# Side-chain replacements in an antibody against a GIY-YIG domain

The target was a bacterial GIY-YIG domain-containing protein, of which the sequence shown may be a single domain. Its site was built mainly from helices and loops, and combined positively charged lysines and arginines with aromatic and aliphatic side chains.

Target sequence: MKLMKIFYVYILASKKDGFLYTGLTSDLPKRIWEHKEGVAEGHTKSYSIKRLVYYEIHDTFEQAEIREKRIKRWRREWKDRLVEERNPEWNDLYSEICK

The binder was an antibody Fv, numbered here sequentially along each chain rather than by an antibody scheme.

Starting design: VH: EVQLVESGGGLVQPGGSLRLSCAASGFDFSDFWMNWVRQAPGKGLEWVGEILDESDDYTTHYAESVKGRFTISRDDSKNSLYLQMNSLKTEDTAVYYCARDSIPSLSENDDDYEDDPWGQGTTVTVSS VL: DIVMTQTPLSLSVTPGQPASISCKSSQSLYAGGDNAPLNWVLQKPGQSPQRLIYDVSNRDSGVPDRFSGSGSGTDFTLKISRVEAEDVGVYYCMQSDLTTTFGQGTKLEIK

Structure prediction before any mutation:
């Protein structure tokens, strides 16, 4: 069985009641490291948005892209609910994904 | 007092080009996604496209009917939204509205649930 | 693209009577959990459009409680419990799932 490439849709927070950012990547540990070091984006206001509070896995890029686009359009209370379903304390999940 | 004022409409021949502007005031323009919506004479509303904010790299999306011909842009320093229309067709004749779209700016405020205002529109007529 | 189909396209109502407008989407709308990004917009004569209801059932500020929205999946309804003269205009359903599309509109008139 060949390994299939997987894709992550994730949410960063500056803090529990702070600004949220939704992203898509095939390499979650690397992407979150880039956000935390301030090297991920040269043109964005997301410098302070570094806490990984949610992620989910998709088998195809197309599924992940659709999901990411939908989440970006959600009202804030729906994003909060999604995070809190599995991360009610809004913990930074970065150490968890780094094995 | 949020205001959106469209301008740049006019009469143009098929195959021509026209650039619409939307001047925004009364809110932090850079914190919102923006849309263009049109309404042909005697017809319903048709979404033209959107442009997201800087945190989403100003990504644009378009209705299939205008894709490849229309380009949406914004200049946050001027609180302005633009619609560049090329290769115009008679079916592009419409009143064009700009409209603000609510997005969360901070988790503690419900500003993203306020009415999303529309401008008063600017008229584009494509006729030979 | 998601096609939104409204019925009826025209509605003539005696003041004080109820009105109901149906909106069907060509595919199921998604918005985390049970909510769908389905809105209702009213364009009164000579005015710009204004949103009445967002995410199926939430009334915008200042919208009278005689307006209510419901539905899920592909089937959505706007109800006006008692139509008033100020309610005349064209009502559009609008989805904002991946792109934005409008229904054809329902013209409400007083009879």
């Amino acid at each position: 069985m060949k390994l299939m490439k997987i894709f992550y849709v994730y949410i960063l927070a500056s803090k529990k009641d702070g600004f949220l950012y939704t992203g898509l990547t095939s390499d979650l540990p690397k992407r979150i490291w880039e956000h935390k070091e301030g090297v991920a984006e040269g043109h964005t206001k997301s410098y302070s948005i570094k806490r990984l509070v949610y992620y989910e896995i998709h088998d195809t890029f197309e599924q992940a892209e659709i999901r990411e686009k939908r989440i970006k359009r959600w009202r804030r209370e729906w994003k909060d609910r999604l995070v809190e379903e599995r991360n009610p304390e809004w913990n930074d999940l970065y150490s968890e994904i780094c094995k | 007092e949020v205001q959106l004022v469209e301008s740049g409409g006019g009469l143009v021949q098929p195959g021509g080009s026209l650039r619409l502007s939307c001047a925004a005031s009364g809110f932090d323009f850079s914190d919102f996604w923006m849309n263009w919506v049109r309404q042909a004479p005697g017809k319903g509303l048709e979404w033209v496209g959107e442009i997201l904010d800087e945190s989403d790299d100003y990504t644009t999306h378009y209705a299939e009917s205008v894709k490849g011909r229309f380009t949406i842009s914004r200049d946050d320093s001027k609180n302005s939204l633009y619609l560049q229309m090329n290769s115009l067709k008679t079916e592009d004749t419409a009143v064009y509205y700009c409209a603000r779209d609510s997005i969360p700016s901070l988790s503690e405020n419900d500003d993203d649930y306020e009415d999303d205002p529309w401008g008063q529109g600017t008229t584009v007529t494509v006729s030979s | 693209d998601i096609v939104m189909t409204q019925t009826p396209l025209s509605l003539s109502v005696t003041p004080g009577q109820p009105a109901s407008i149906s909106c069907k989407s060509s595919q199921s709308l998604y918005a985390g959990g049970d909510n769908a990004p389905l809105n209702w917009v009213l364009q009164k004569p000579g005015q710009s459009p204004q949103r009445l209801i967002y995410d199926v059932s939430n009334r915008d500020s200042g919208v009278p409680d005689r307006f209510s929205g419901s539905g899920s999946g592909t089937d959505f309804t706007l109800k006006i419990s008692r139509v008033e003269a100020e309610d005349v205009g064209v009502y559009y359903c609008m989805q904002s799932d991946l792109t934005t599309t409008f229904g054809q509109g329902t013209k409400l008139e007083i009879k």

In the starting model, heavy-chain Asp31, Glu50 and Asp56 formed salt bridges with target Lys45, Arg73 and Lys72, respectively. Light-chain Asp55 and Asp97 did the same with target Arg75 and Arg70. Heavy-chain Trp33 and light-chain Leu98 lay against this basic surface.

All structures and effects on binding were computed rather than measured, with each outcome reflecting how a predicted interface was rated. Every step began from the best design so far, called the current lead, and was compared with it.

## 1. Heavy-chain D56N

Heavy-chain D56N, in CDR-H2, ranked about the same as the starting design, which remained the lead. Aspartate had formed a salt bridge with target Lys72, and the neutral asparagine stayed against that lysine with a hydrogen bond. Heavy-chain Tyr113 also lost a hydrogen bond to the backbone of target Arg76. The charge at position 56 appeared dispensable.

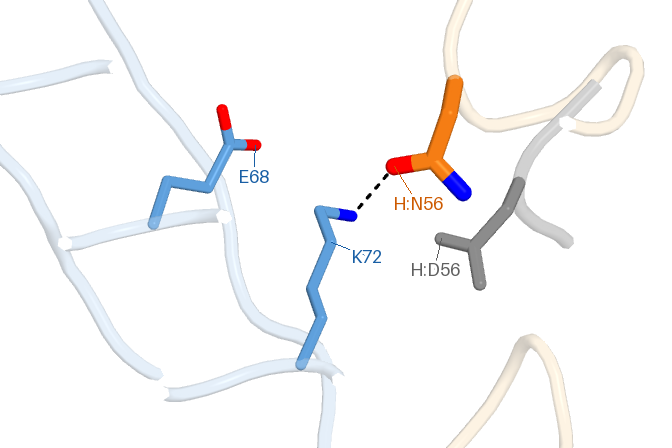
Heavy-chain D56N is shown with the old side chain in gray, the new one in orange, and target Glu68 and Lys72 in blue. Here and below, any dashes link polar atoms that lie close in one sampled model; the text counts only contacts that most of the models share.

## 2. Light-chain Y30L and G32Y

Together, light-chain Y30L and G32Y in CDR-L1 were predicted to strengthen binding, and both were carried forward. Gly32 had only grazed target Trp74 and Trp78. Tyrosine lay against both, reached target Arg81 and Leu82, and hydrogen-bonded to Glu85. Position 30 exchanged a marginal contact with target Trp74 for one with Arg70.

Covering the tryptophan patch was a plausible source of the gain, although neither replacement was tested alone. The gain came despite the loss of the heavy-chain Tyr113 hydrogen bond and a like-charge approach between heavy-chain Asp57 and target Glu41.

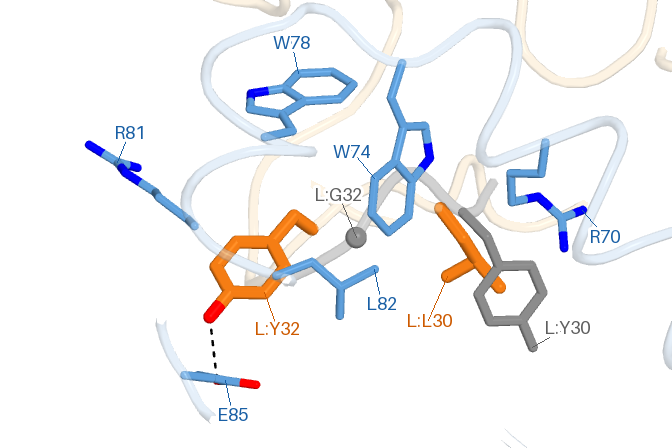
Light-chain Y30L and G32Y are shown with target Arg70, Trp74, Trp78, Arg81, Leu82 and Glu85.

## 3. Heavy-chain S55Y

The calculation was indifferent to heavy-chain S55Y in CDR-H2, so serine stayed. Serine had rested against target His43, whereas tyrosine met target Phe19 and Tyr47. The larger side chain seemed to trade one contact surface for another without a net benefit.

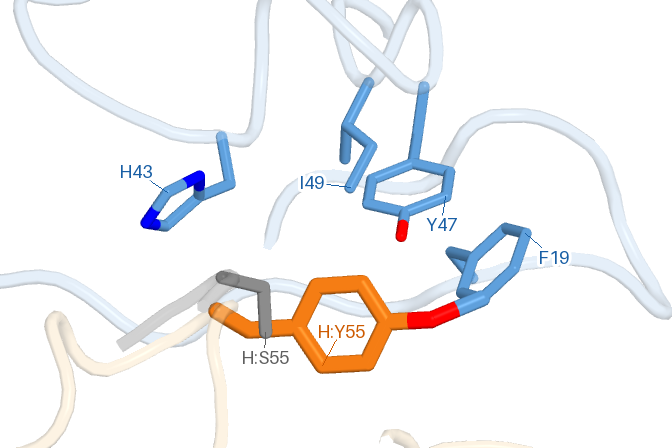
Heavy-chain S55Y appears beside target Phe19, His43, Tyr47 and Ile49.

## 4. Heavy-chain P104S

Heavy-chain P104S, in CDR-H3, left predicted affinity essentially unchanged and was not kept. Proline had no steady target contact in the current lead, and serine only brushed target Lys72 and Lys79. The rigid proline ring was apparently not required to hold this loop in a useful shape.

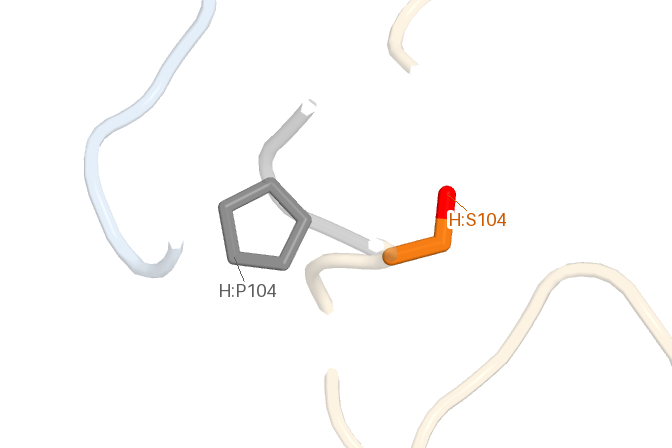
Heavy-chain P104S is shown with the old binder laid onto the new pose and no target residue near enough to draw.

## 5. Light-chain L98I

With light-chain L98I in CDR-L3, the design ranked level with the current lead, and leucine was retained. Leucine had contacted target Ile66, Lys69 and Arg70. Isoleucine lost Ile66 but made a backbone hydrogen bond to target Arg73, while neighboring light-chain Asp97 lost its own. Either aliphatic shape seemed to suit the nonpolar stems of the lysine and arginine.

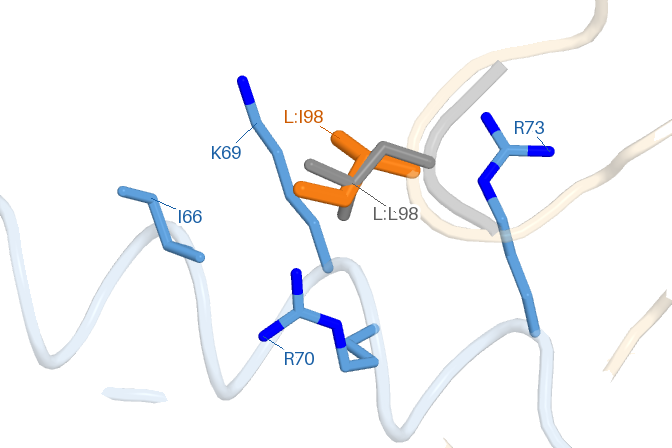
Light-chain L98I is drawn among target Ile66, Lys69, Arg70 and Arg73.

## 6. Heavy-chain L106Q

Heavy-chain L106Q, in CDR-H3, was neither favored nor disfavored and was set aside. Leucine had skimmed target Phe19, while glutamine settled against target Tyr47. Heavy-chain Glu54 meanwhile lost its contact with target His43, so the gain and loss may have offset each other.

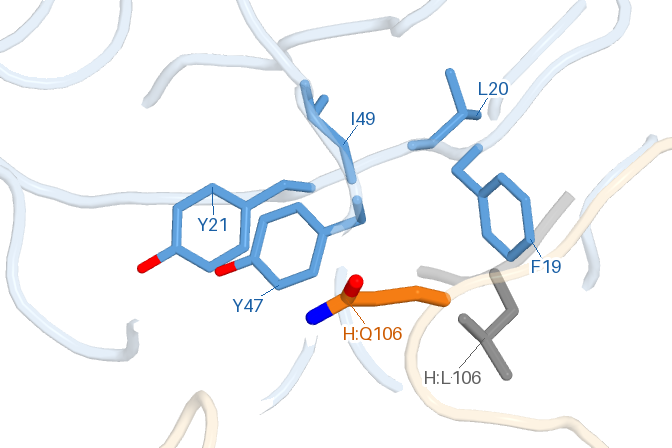
Heavy-chain L106Q is shown near target Phe19, Tyr21, Tyr47 and Ile49, with the old binder laid onto the new pose.

## 7. Heavy-chain D56N and P104T

Combining heavy-chain D56N and P104T made no appreciable difference to predicted binding, and neither was adopted. This time Asn56 kept only a faint contact with target Lys72 in place of the salt bridge. Threonine at 104, like proline, found no steady partner. As in step 1, the charge pair with Lys72 seemed to contribute little.

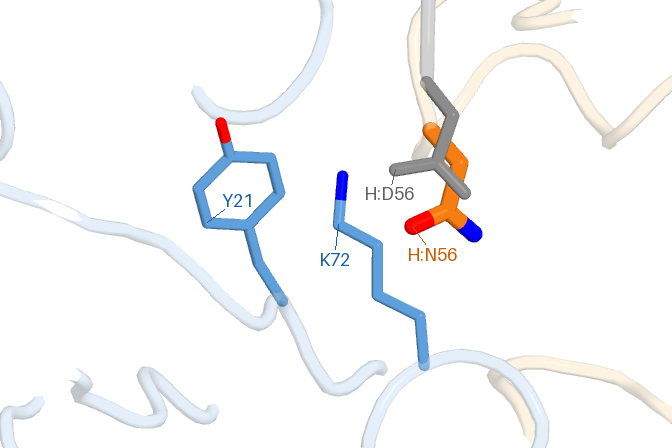
Heavy-chain D56N appears with target Tyr21 and Lys72.

## 8. Light-chain D97N

Light-chain D97N, in CDR-L3, ranked far worse and was rejected. Aspartate had lain against target Arg70, formed a salt bridge with it, and made a backbone hydrogen bond to target Arg73. The variant could not be placed reliably on the target, so its contacts were unknown.

Asparagine has nearly the shape of aspartate, which pointed to the lost charge as the cause. The same chemical change had been harmless at heavy-chain position 56, a reminder that salt bridges in one model can differ greatly in importance.

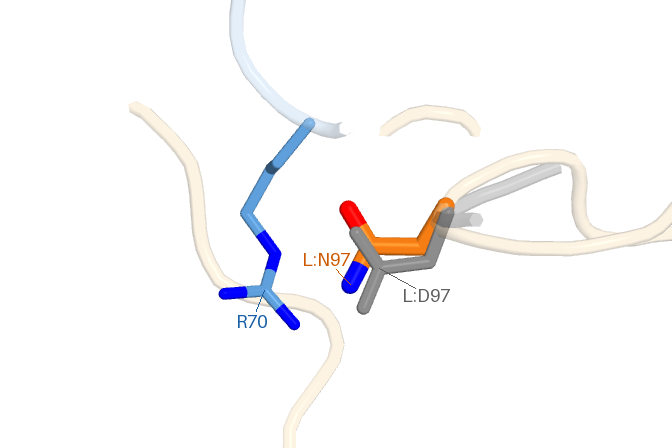
Light-chain D97N is shown beside target Arg70, with the variant laid onto the earlier design's pose.

## 9. Light-chain N35F

Little change in affinity was expected from light-chain N35F in CDR-L1, and the current lead stood. Asparagine had contacted target Trp78, and phenylalanine extended that contact to target Glu77 and Arg81. Light-chain Tyr32, however, lost Trp78 while gaining a hydrogen bond to the Arg81 backbone. The binder's two rings may have competed for the same surface.

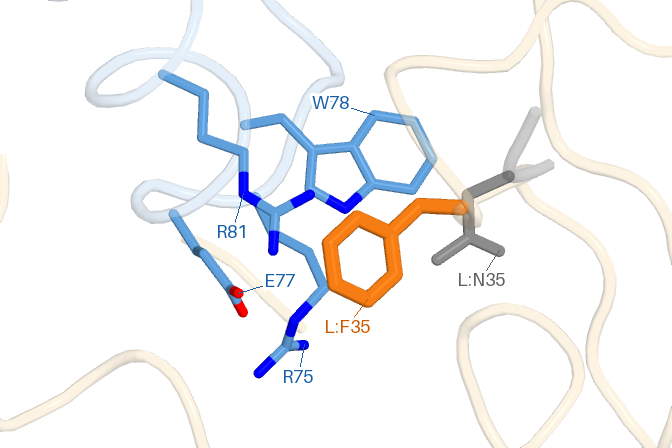
Light-chain N35F is drawn with target Arg75, Glu77, Trp78 and Arg81.

## 10. Light-chain D97G

Light-chain D97G was predicted to weaken binding and was discarded. The salt bridge to target Arg70 disappeared, and the binder took a different pose in which glycine made a backbone hydrogen bond to target Arg67. Taken with step 8, this suggested that the Asp97 carboxylate helped fix the antibody's orientation.

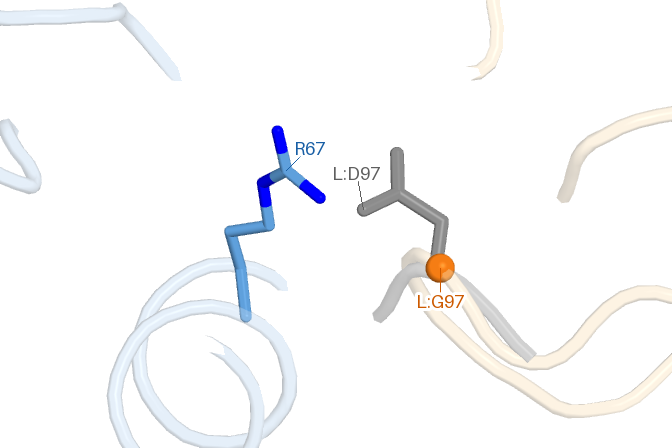
Light-chain D97G is shown near target Arg67, with the old binder laid onto the new pose.

## 11. Heavy-chain E108Y

Heavy-chain E108Y, in CDR-H3, ranked alongside the current lead and was not taken further. Glutamate had scarcely reached target Arg76, whereas tyrosine lay along target Asp17, Gly18 and Phe19. Elsewhere, heavy-chain Glu54 lost its packing against target His43, as did light-chain Tyr32 against target Glu85. Those losses may have cancelled any benefit from the added surface.

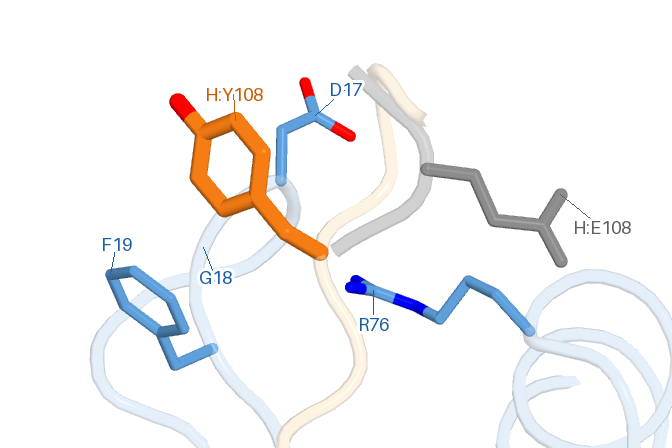
Heavy-chain E108Y appears with target Asp17, Gly18, Phe19 and Arg76, with the old binder laid onto the new pose.

## 12. Light-chain Y32V

Predicted binding held steady with light-chain Y32V, and tyrosine stayed in the lead. Valine still contacted target Trp74 and Arg81 but gave up Trp78, Leu82 and Glu85, including the hydrogen bond. Neither the ring nor its hydroxyl therefore seemed essential. A modest hydrophobic group may have sufficed here, or light-chain Y30L may have contributed to step 2 more than its contacts implied.

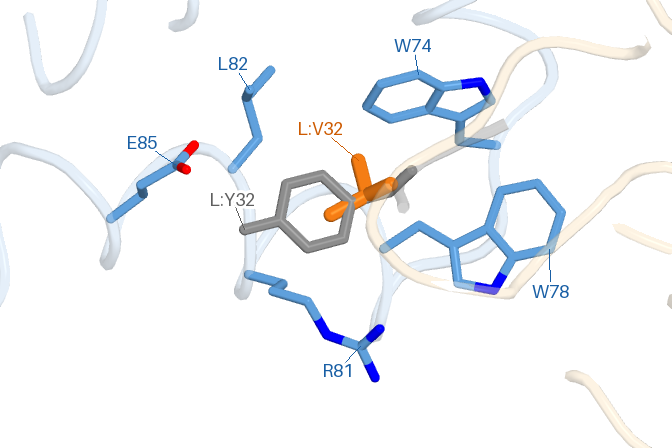
Light-chain Y32V is shown against target Trp74, Trp78, Arg81, Leu82 and Glu85.

## 13. Heavy-chain S55L

Heavy-chain S55L was expected to enhance affinity and became part of the current lead. Leucine kept serine's contact with target His43 and added target Tyr21, Thr44 and Ile49. Burial of this largely nonpolar patch was the likely explanation. Size alone did not account for it, since tyrosine in step 3 had reached different residues without benefit. The branched aliphatic shape appeared to fit better.

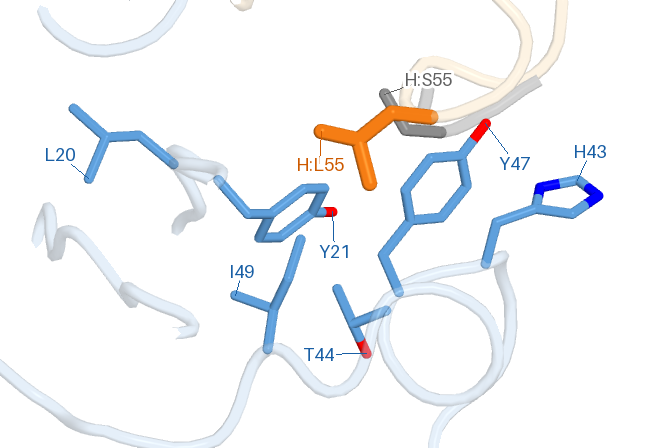
Heavy-chain S55L is drawn among target Tyr21, His43, Thr44, Tyr47 and Ile49.

## 14. Heavy-chain E54M and light-chain N35Y

The pairing of heavy-chain E54M with light-chain N35Y ranked about the same, and neither was kept. Glu54 had contacted target His43 and hydrogen-bonded to target Tyr47, while methionine touched both without that bond. Tyrosine at light-chain position 35 met target Trp78, as asparagine had. Both replacements changed the chemistry of existing contacts without engaging new residues, which may explain the even result.

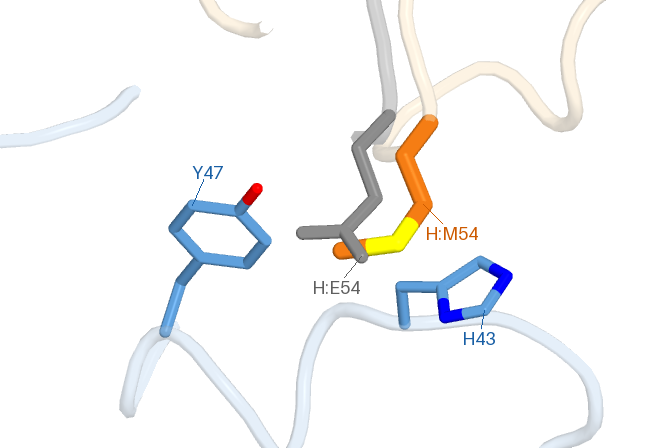
Heavy-chain E54M appears beside target His43 and Tyr47.

## 15. Light-chain P37L

The calculation favored light-chain P37L in CDR-L1, and it was carried forward. Proline had contacted target Trp78, whereas leucine spanned both Trp78 and Arg73. Light-chain Ala31 also gained contact with target Trp74, although heavy-chain Ile103 lost target Arg75. Leucine probably filled the space more completely, and removing proline may have let the loop settle closer.

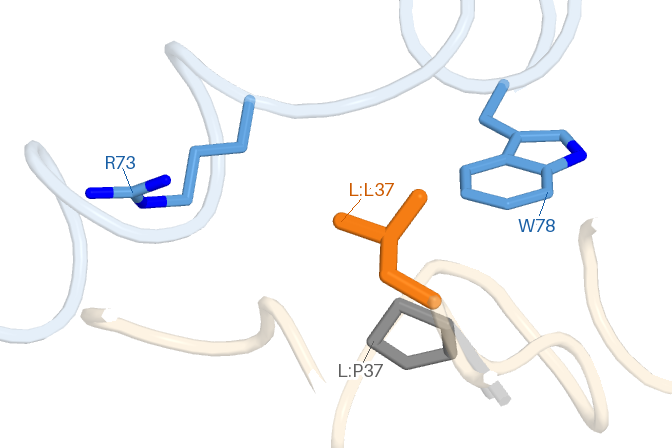
Light-chain P37L is shown with target Arg73 and Trp78.

## 16. Heavy-chain I103R

Heavy-chain I103R, in CDR-H3, had no clear effect on predicted affinity and was not retained. Neither isoleucine nor arginine made a steady contact with the target. That lack of engagement probably explained why an added positive charge was tolerated near such a basic site.

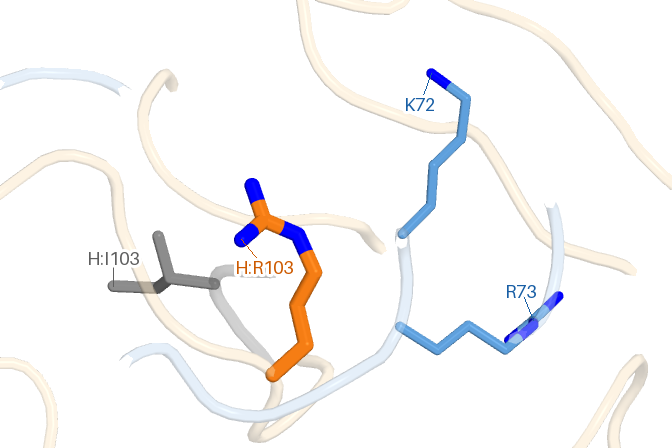
Heavy-chain I103R is drawn with target Lys72 and Arg73.

## 17. Light-chain A31K and L37M

Light-chain A31K and L37M together were strongly disfavored by the calculation, and the current lead was kept. Lys31 still contacted target Trp74 and Trp78, and Met37 still contacted target Arg73 and Trp78. Nearby, light-chain Leu30 lost target Arg70, while light-chain Tyr32 lost Trp78 and gained a hydrogen bond to the backbone of target Arg81.

These shifts did not readily explain so large a drop, especially as the same Tyr32 changes had been tolerated in step 9. Lysine may have crowded the loop or been repelled by the basic surface, or methionine may have fitted less well. The pair left these possibilities unresolved.

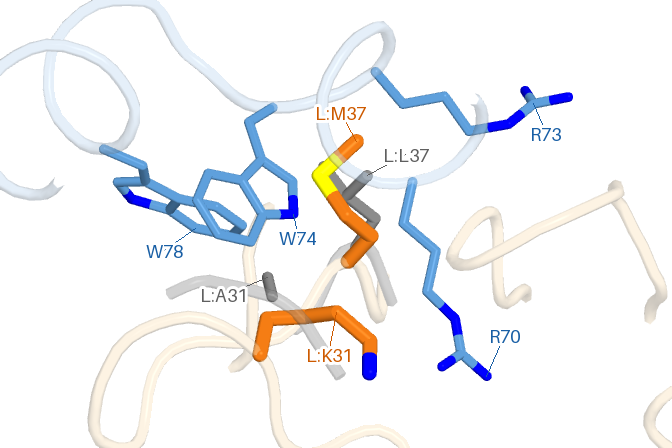
Light-chain A31K and L37M are shown with target Arg70, Arg73, Trp74 and Trp78.

## The final design

The best design overall was the lead from step 15, carrying heavy-chain S55L and light-chain Y30L, G32Y and P37L. It ranked far better than the start, and its interface was predicted with confidence.

Final design: VH: EVQLVESGGGLVQPGGSLRLSCAASGFDFSDFWMNWVRQAPGKGLEWVGEILDELDDYTTHYAESVKGRFTISRDDSKNSLYLQMNSLKTEDTAVYYCARDSIPSLSENDDDYEDDPWGQGTTVTVSS VL: DIVMTQTPLSLSVTPGQPASISCKSSQSLLAYGDNALLNWVLQKPGQSPQRLIYDVSNRDSGVPDRFSGSGSGTDFTLKISRVEAEDVGVYYCMQSDLTTTFGQGTKLEIK

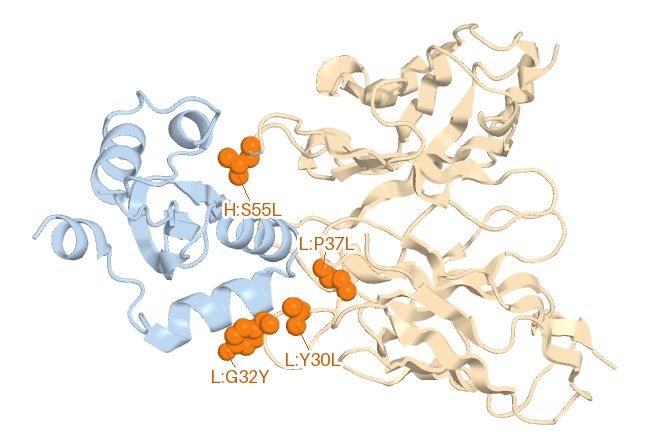
The whole final complex is shown with the target in pale blue, the binder in pale orange, and side chains that differ from the start as orange spheres.

## What this target wants from a binder

The predictions favored acidic partners for the target's arginines, surrounded by well-fitted hydrophobic side chains. The clearest requirement was light-chain Asp97 opposite target Arg70. Heavy-chain Glu50 and light-chain Asp55 paired with target Arg73 and Arg75, and heavy-chain Trp33 and Tyr113 laid their rings along the same basic stretch, though these positions were never varied. The charge of heavy-chain Asp56 seemed optional.

Two nonpolar patches offered room for improvement. Around target Trp74 and Trp78, the calculation favored light-chain Leu37 and the Leu30 and Tyr32 pair, with valine serving about as well at 32. Near target Tyr21, Thr44 and Ile49, it preferred leucine at heavy-chain position 55 to serine, while tyrosine brought no gain. Either leucine or isoleucine suited light-chain position 98.

The predictions argued against neutralizing light-chain Asp97 and against combining lysine at light-chain 31 with methionine at 37. Extra aromatic bulk at light-chain 35 and the replacements tried in CDR-H3 brought no predicted benefit. The favored binder kept its charge anchor at target Arg70 and covered both patches with side chains of matching shape.